Student: This site on a gammaproteobacterial lysozyme mixes tryptophans and other nonpolar groups with arginines, acidic side chains and backbone polar groups. How can a 63-residue helical minibinder cover the greasy parts while satisfying the polar ones?

The target is MNGTLRQKLIMSAGGGAMAVAMVLIPSFEGLRLRPYKDVAGVTTVCYGHTGKDIQWDKIYTKAECDALLEKDLAIVAKGVDRLIRTDIPVYTRGALYSFVYNTGLGAFSRSTLLRKLNAGDRAGACGEMKRWVFAGGKPWKGLMTRREIEEIVCHGTL

The starting binder is SAAEEDERLKRELRKVEREHKRAVRKVEASGGKDLEEEERKNSLWNGIKYLRKELAERALAAQ

Modelled complex:
Amino acid sequence: MNGTLRQKLIMSAGGGAMAVAMVLIPSFEGLRLRPYKDVAGVTTVCYGHTGKDIQWDKIYTKAECDALLEKDLAIVAKGVDRLIRTDIPVYTRGALYSFVYNTGLGAFSRSTLLRKLNAGDRAGACGEMKRWVFAGGKPWKGLMTRREIEEIVCHGTL
Amino acid sequence: SAAEEDERLKRELRKVEREHKRAVRKVEASGGKDLEEEERKNSLWNGIKYLRKELAERALAAQ
Repeated sequence: MNGTLRQKLIMSAGGGAMAVAMVLIPSFEGLRLRPYKDVAGVTTVCYGHTGKDIQWDKIYTKAECDALLEKDLAIVAKGVDRLIRTDIPVYTRGALYSFVYNTGLGAFSRSTLLRKLNAGDRAGACGEMKRWVFAGGKPWKGLMTRREIEEIVCHGTL
Repeated sequence: SAAEEDERLKRELRKVEREHKRAVRKVEASGGKDLEEEERKNSLWNGIKYLRKELAERALAAQ
């Protein structure tokens, strides 16, 4: 992970897991101020926000995109916090918010990662993140890079 | 080239979509009880979302 991202993550920890995730997610997600449709026709804007609230003809500001991310992330954080049954460090929780923002709460709730985490095996749980880089039988570089950074943060070894 | 990369990503997306369809059917056939296949299905879906976004981003960058 580059030095700028590392410094931002170190400085963010005082703001808690939400602050850590608010640093992580924009480093992986592109920022698009104008709504667009992906190849499946899903309307998307900002840092990957989707939903019926999107105003197709609007050009969003960065502040509006940050607010949408905070709102989406608050939903993710609430779901993740309900599922975790053990005490975990702030970096681990922040990495999980970023991971679940990308992979989905439903997938997380049924994951080997969550089972290991709730069994007290935090290192093993963090190690599960690297398995979420495959499409078919092939790892994808963009997912590999994201999962590598999230795993480092999950371990707290910045 | 950019055109060659786009075509490669489209081929991989079609491949992953077929694999995901098969995983969905296997999970349904198990009544949702095959947790290993459920996890594979969800990982494939994550890969589909990634490839769809990559193709969309590349199309926007070409404008």

Tutor: We can follow single edits to the binder, each judged against the parent sequence, the best design up to that point. All structures and effects here are model predictions, untested by experiment.

Student: In the binder's first helix, what does glutamate 12 to leucine do?

Tutor: Glu12 lies against the target's Trp140. With leucine the modelled interface deteriorates, and the binder cannot be placed reliably. Leucine seems a natural partner for tryptophan, so the contacts don't explain this.

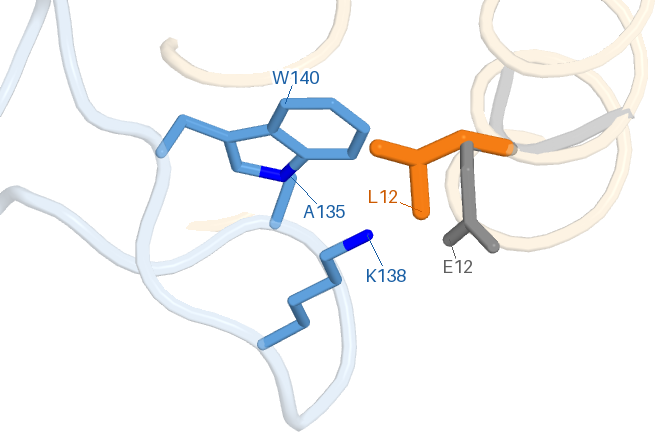
Glutamate 12 to leucine, overlaid on the parent pose near target Ala135, Lys138 and Trp140, with the old side chain gray, the new one orange and target residues blue. Here and below, any dashes link polar atoms that lie close in one sampled model; the discussion ignores those that don't recur across predictions.

Student: And glutamate 39 to tyrosine, in the second helix?

Tutor: Glu39 hydrogen-bonds to the side chain and backbone of target Thr112, forms a salt bridge with Arg131 and touches Trp132, though it also sits near the acidic Glu128. The variant is predicted to bind worse, and its pose is uncertain. Tyrosine probably cannot replace the carboxylate's polar network.

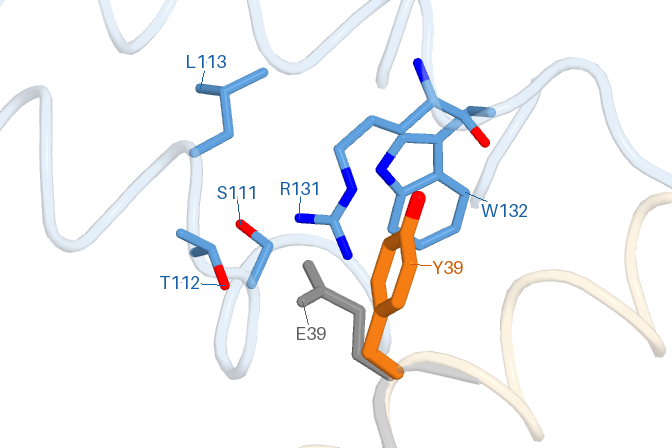
Glutamate 39 to tyrosine, overlaid on the parent pose near target Thr112, Arg131 and Trp132.

Student: What about asparagine 46 to phenylalanine?

Tutor: Asn46, midway along the second helix, hydrogen-bonds to the backbone and side chain of target Asn102. The edit is predicted to be harmful, leaving no trustworthy pose. The ring may be too bulky here, and it cannot make those bonds.

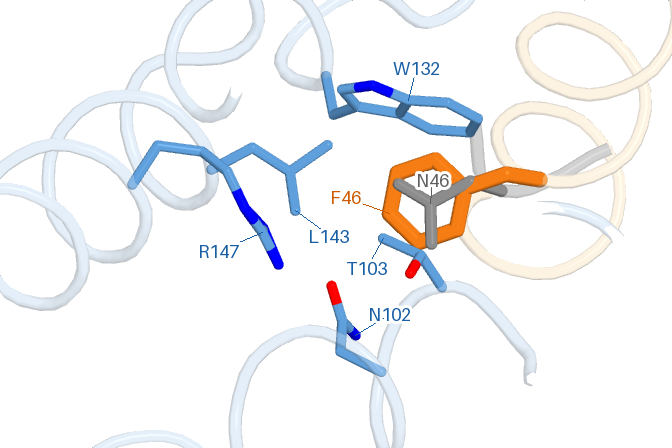
Asparagine 46 to phenylalanine, with target Asn102, Trp132 and Arg147.

Student: Near the binder's C-terminus, how does leucine 60 to isoleucine fare?

Tutor: Leu60 rests on target Arg32 and Tyr36. The modelled interface improves, and Ile60 joins the parent sequence. It touches the same residues, so any advantage may lie in how its branched shape fits.

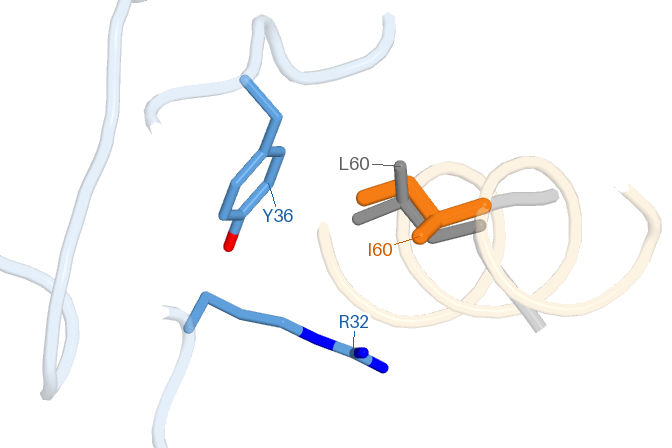
Leucine 60 to isoleucine, with target Arg32 and Tyr36.

Student: What follows from glutamate 19 to threonine?

Tutor: Glu19, in the first helix, meets Gly136 in a target loop. The edit is predicted to weaken binding sharply, and no dependable pose emerges. Threonine is shorter and less favorable in helices, which may matter more than that modest contact suggests.

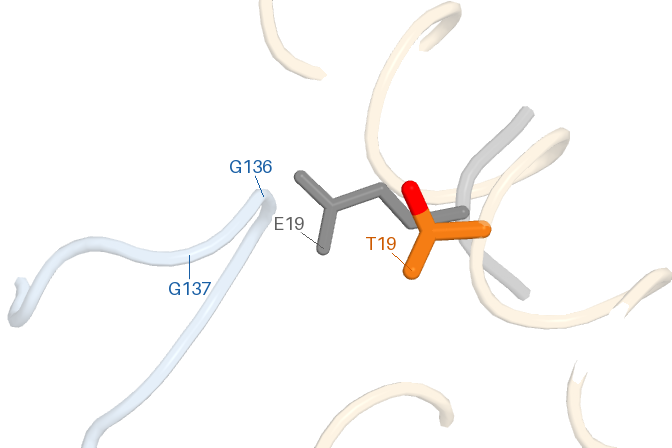
Glutamate 19 to threonine, with target Gly136 and Gly137.

Student: How about asparagine 46 to tyrosine?

Tutor: This again replaces the amide bonded to target Asn102. The variant is predicted to bind far worse, with its placement unresolved. A hydroxyl apparently cannot make up for putting a large ring here.

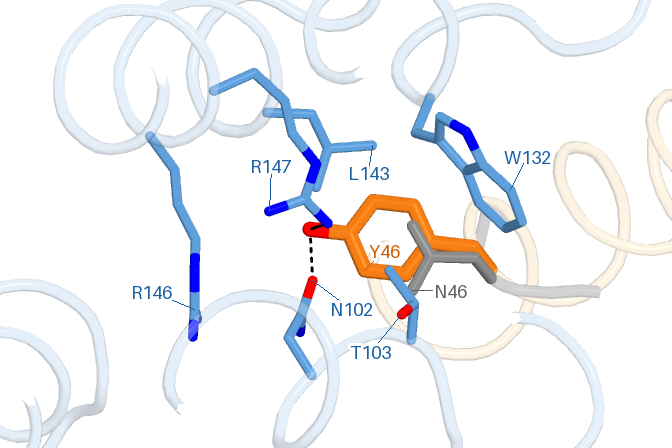
Asparagine 46 to tyrosine, with target Asn102, Leu143 and Arg147.

Student: What happens with leucine 9 to lysine?

Tutor: Leu9, early in the first helix, leans on target Trp140. The modelled interface deteriorates. Lys9 keeps no consistent contact, and binder Lys49 loses its hydrogen bond to the target's Asn102 backbone. Binder Arg8 is no longer near the like charge of target Lys138, but losing nonpolar cover on the tryptophan probably outweighs that relief.

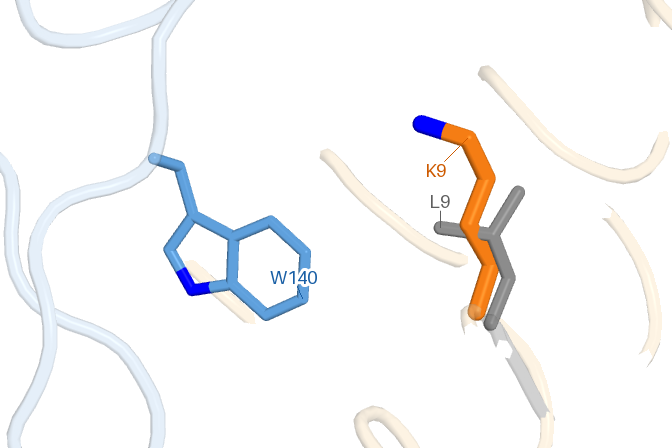
Leucine 9 to lysine, with target Trp140.

Student: And tyrosine 50 to isoleucine?

Tutor: Tyr50 extends from the second helix across target Trp140, Gly142 and Leu143. Isoleucine is predicted to be very harmful, and the model finds no convincing pose. It is hydrophobic, but likely lacks the reach and flat face to cover that patch.

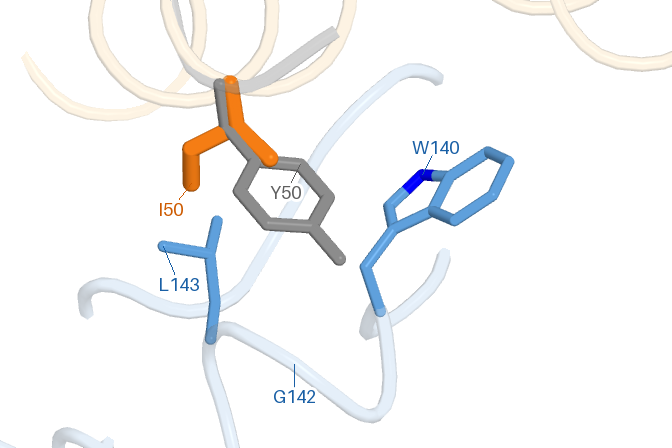
Tyrosine 50 to isoleucine, overlaid on the parent pose near target Trp140, Gly142 and Leu143.

Student: What does glutamate 57 to isoleucine do?

Tutor: Glu57, late in the second helix, forms a salt bridge with target Arg32 in the starting design, but in the current parent it only grazes Arg32 and Tyr36. The edit is predicted to strengthen binding greatly and is carried forward. Ile57 settles against Arg32, plausibly using the arginine's hydrocarbon stem as a nonpolar surface where the charge pairing was loose.

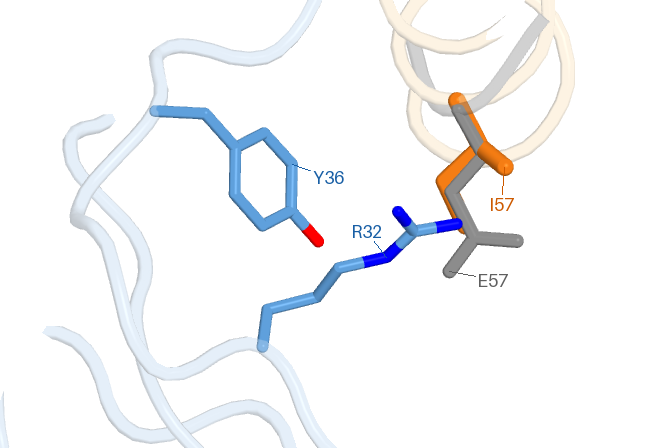
Glutamate 57 to isoleucine, with target Arg32 and Tyr36.

Student: What about glutamate 38 to glutamine?

Tutor: Glu38, early in the second helix, lies along target Arg110 and forms a salt bridge with it. The modelled interface deteriorates severely, with no reliable binding arrangement. Glutamine keeps nearly the same shape, which points to the negative charge as what matters.

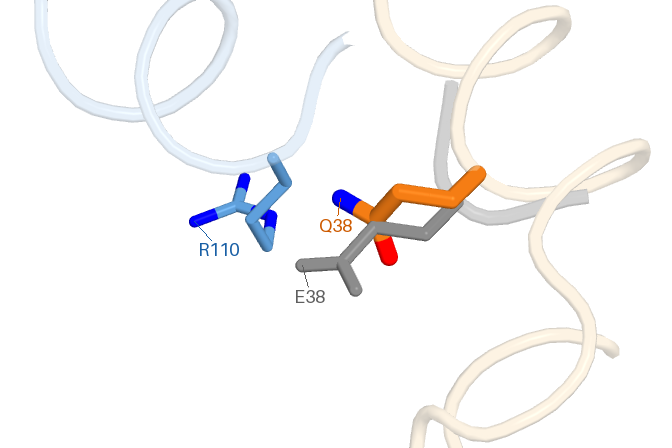
Glutamate 38 to glutamine, with target Arg110.

Student: And glutamate 38 to tyrosine?

Tutor: The same pairing with target Arg110 is at stake. This variant is predicted to bind much worse, and its position is uncertain. Aromatic rings can stack on arginine, but here that seems no substitute for a salt bridge.

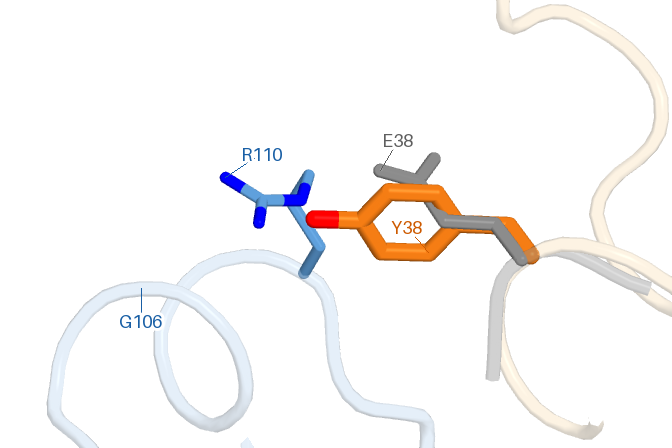
Glutamate 38 to tyrosine, overlaid on the parent pose near target Gly106 and Arg110.

Student: What does the reversal, isoleucine 60 to leucine, show?

Tutor: In this parent, Ile60 contacts target Tyr36. The edit is predicted to be harmless but brings no gain, so isoleucine stays. Leucine touches Tyr36 too. Isoleucine's earlier advantage may have depended on position 57, which has since changed.

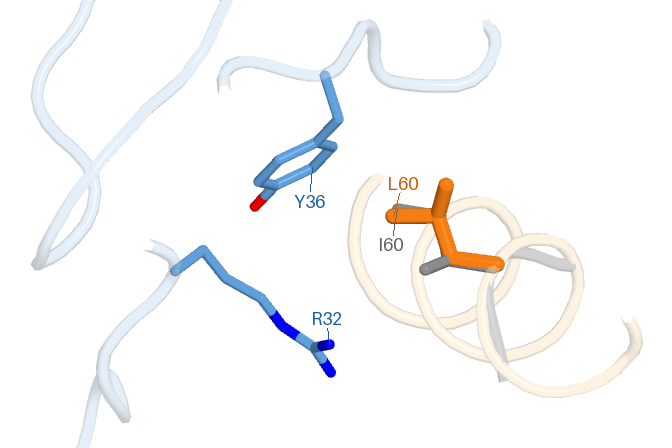
Isoleucine 60 to leucine, with target Arg32 and Tyr36.

Student: How does lysine 53 to proline fare?

Tutor: Lys53 forms a salt bridge with target Glu29 and hydrogen-bonds to its backbone. Proline is predicted to weaken binding drastically, and the pose becomes unreliable. It removes the charge and probably distorts the second helix, and this variant cannot separate those effects.

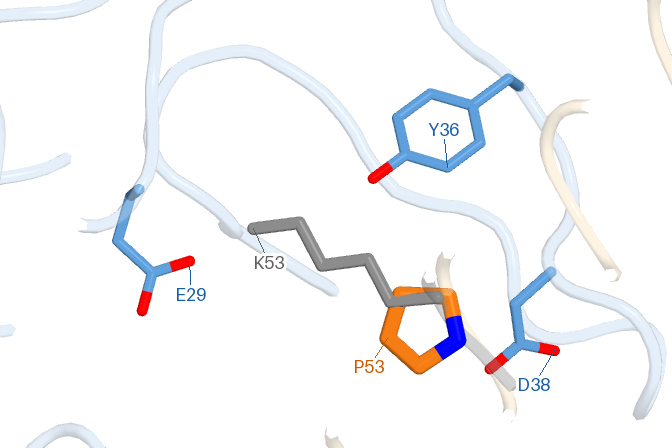
Lysine 53 to proline, overlaid on the parent pose near target Glu29, Tyr36 and Asp38.

Student: What about glutamate 12 to tryptophan?

Tutor: Glu12 still lies on target Trp140. The variant is predicted to bind worse, although Trp12 hydrogen-bonds to the target's Ala135 backbone and touches Ala135, Lys138, Pro139 and Trp140. Binder Lys15 also gains a bond to the target's Gly136 backbone, and binder Asn46 meets target Thr103. However, binder Lys49 and Ile57 lose their holds on target Asn102 and Arg32, so the ring may shift the whole binder. Since leucine also fares worse, this position may prefer a polar or acidic tip.

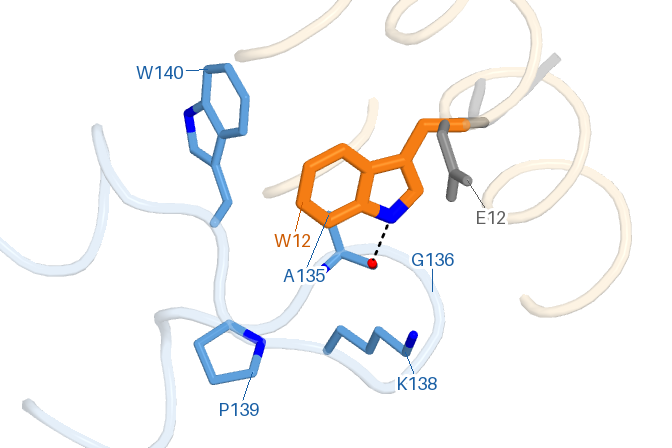
Glutamate 12 to tryptophan, with target Ala135, Lys138, Pro139 and Trp140.

Student: And glutamate 38 to methionine?

Tutor: Once more the edit replaces the acidic partner of target Arg110. It is predicted to be strongly harmful, with no credible pose. Methionine has length and flexibility but, like glutamine and tyrosine, lacks the charge this position seems to need.

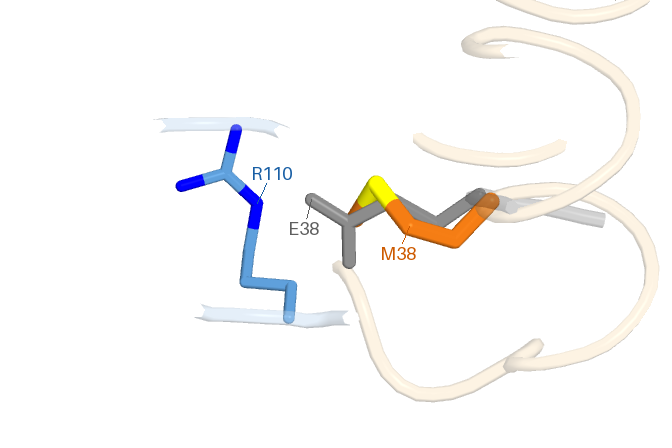
Glutamate 38 to methionine, overlaid on the parent pose near target Arg110.

Student: What does glutamate 39 to tyrosine do now that the parent carries both isoleucine edits?

Tutor: Glu39 retains its bonds to target Thr112 and Arg131 and touches Ser111 and Trp132. Again the modelled interface deteriorates. This time there is a pose: Tyr39 lies against Arg131 and Trp132 and hydrogen-bonds to the Arg131 backbone. The salt bridge and Thr112 bonds are gone, and binder Ser43 loses contact with target Trp132, which probably costs more than the ring adds.

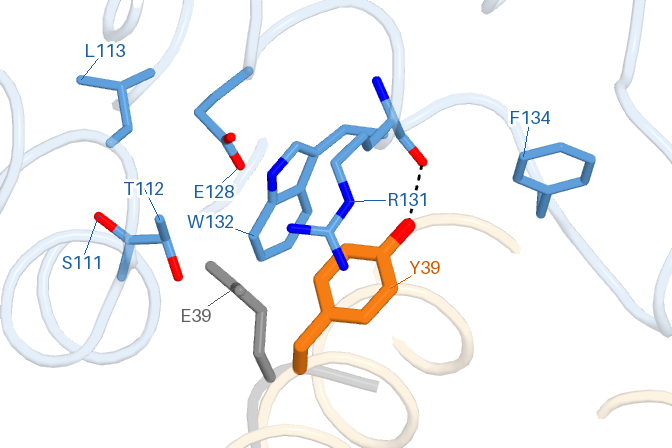
Glutamate 39 to tyrosine, with target Ser111, Thr112, Arg131 and Trp132.

Student: How about asparagine 46 to methionine?

Tutor: Asn46 is still hydrogen-bonded to target Asn102. Methionine is predicted to weaken binding greatly, leaving the placement in doubt. Even a flexible side chain seems unsuitable here when it is long and nonpolar.

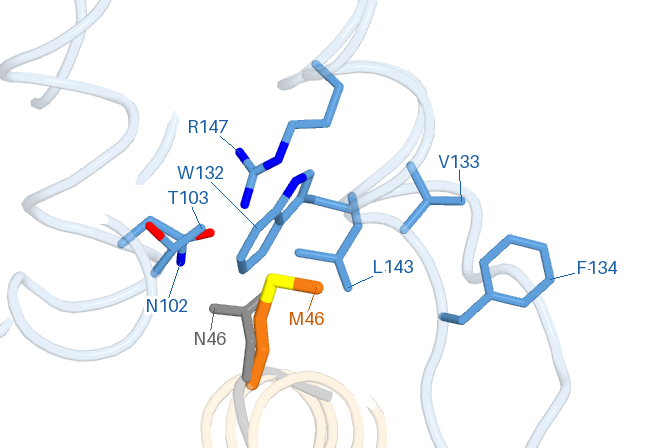
Asparagine 46 to methionine, with target Asn102, Trp132 and Leu143.

Student: What happens with serine 43 to arginine?

Tutor: Ser43, in the second helix, touches target Trp132. The edit is predicted to be helpful and enters the parent sequence. Arg43 keeps that contact, lies along target Arg131 and hydrogen-bonds to its backbone. The added reach and bonding apparently outweigh having positive charges close together.

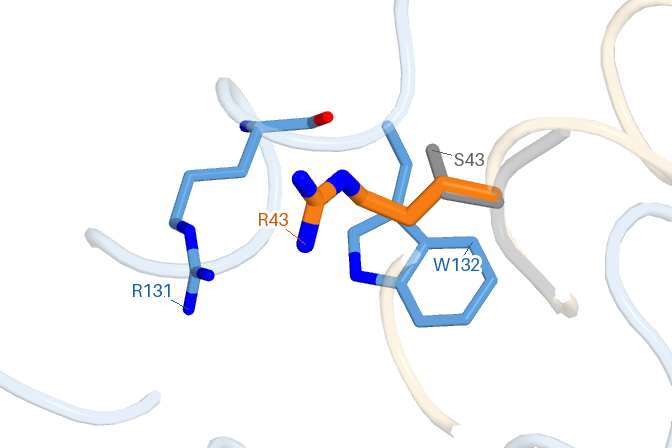
Serine 43 to arginine, with target Arg131 and Trp132.

Student: And asparagine 46 to threonine?

Tutor: In this parent, Asn46 hydrogen-bonds to target Arg147 as well as Asn102. The modelled interface is about as good as before, and asparagine stays. Thr46 only brushes target Asn102, Thr103, Trp132, Leu143 and Arg147. The hydrogen bonds therefore look dispensable, at least in this parent, and bulk better explains the results with phenylalanine, tyrosine and methionine.

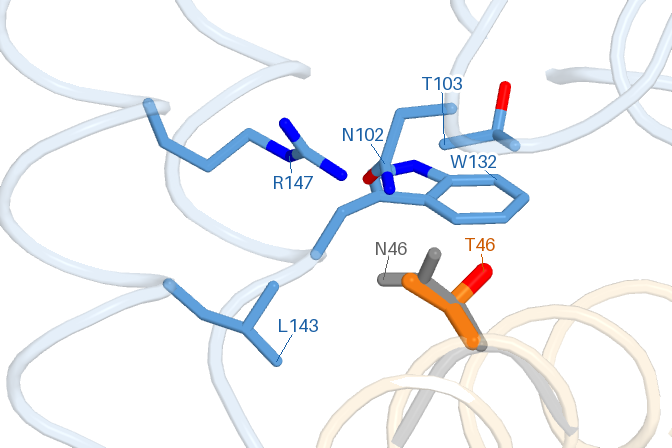
Asparagine 46 to threonine, with target Asn102, Thr103 and Arg147.

Student: Which design comes out best overall?

Tutor: The one combining leucine 60 to isoleucine, glutamate 57 to isoleucine and serine 43 to arginine. It is predicted to bind far better than the starting design, with a confidently modelled interface.

Its sequence is SAAEEDERLKRELRKVEREHKRAVRKVEASGGKDLEEEERKNRLWNGIKYLRKELAIRAIAAQ

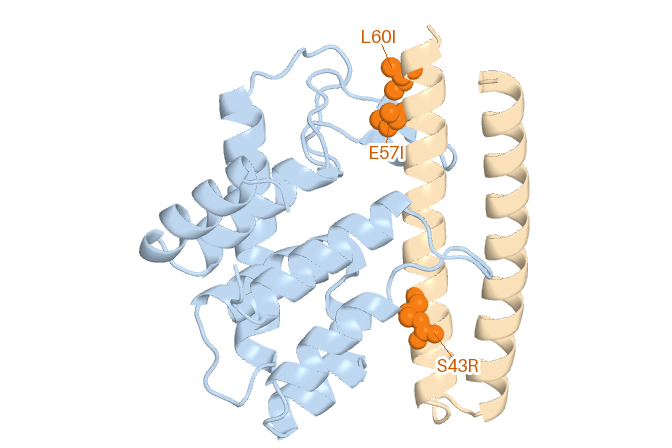
The final complex, with the target pale blue, the binder pale orange and side chains that differ from the start as orange spheres.

Student: So what does this target want from a binder?

Tutor: The predictions favor a second helix that carries most of the interface. It needs acidic side chains at 38 and 39, facing target Arg110 and the Thr112 and Arg131 pair. Arginine at 43 reaches target Arg131 and Trp132, while 46 suits a small polar residue near target Asn102. Tyrosine at 50 covers target Trp140, Gly142 and Leu143, and lysine at 53 pairs with target Glu29. Toward the helix's end, isoleucine at 57 fits target Arg32, and either isoleucine or leucine at 60 serves for target Tyr36.

On the first helix, the predictions favor keeping Leu9 and Glu12 against target Trp140, and Glu19 beside target Gly136. They argue against neutralizing 38 or 39, putting bulk at 46, shrinking 50, placing proline at 53, or using lysine at 9, a hydrophobic residue at 12 or threonine at 19. Extra local contacts are worth having only if the rest of the interface stays in place.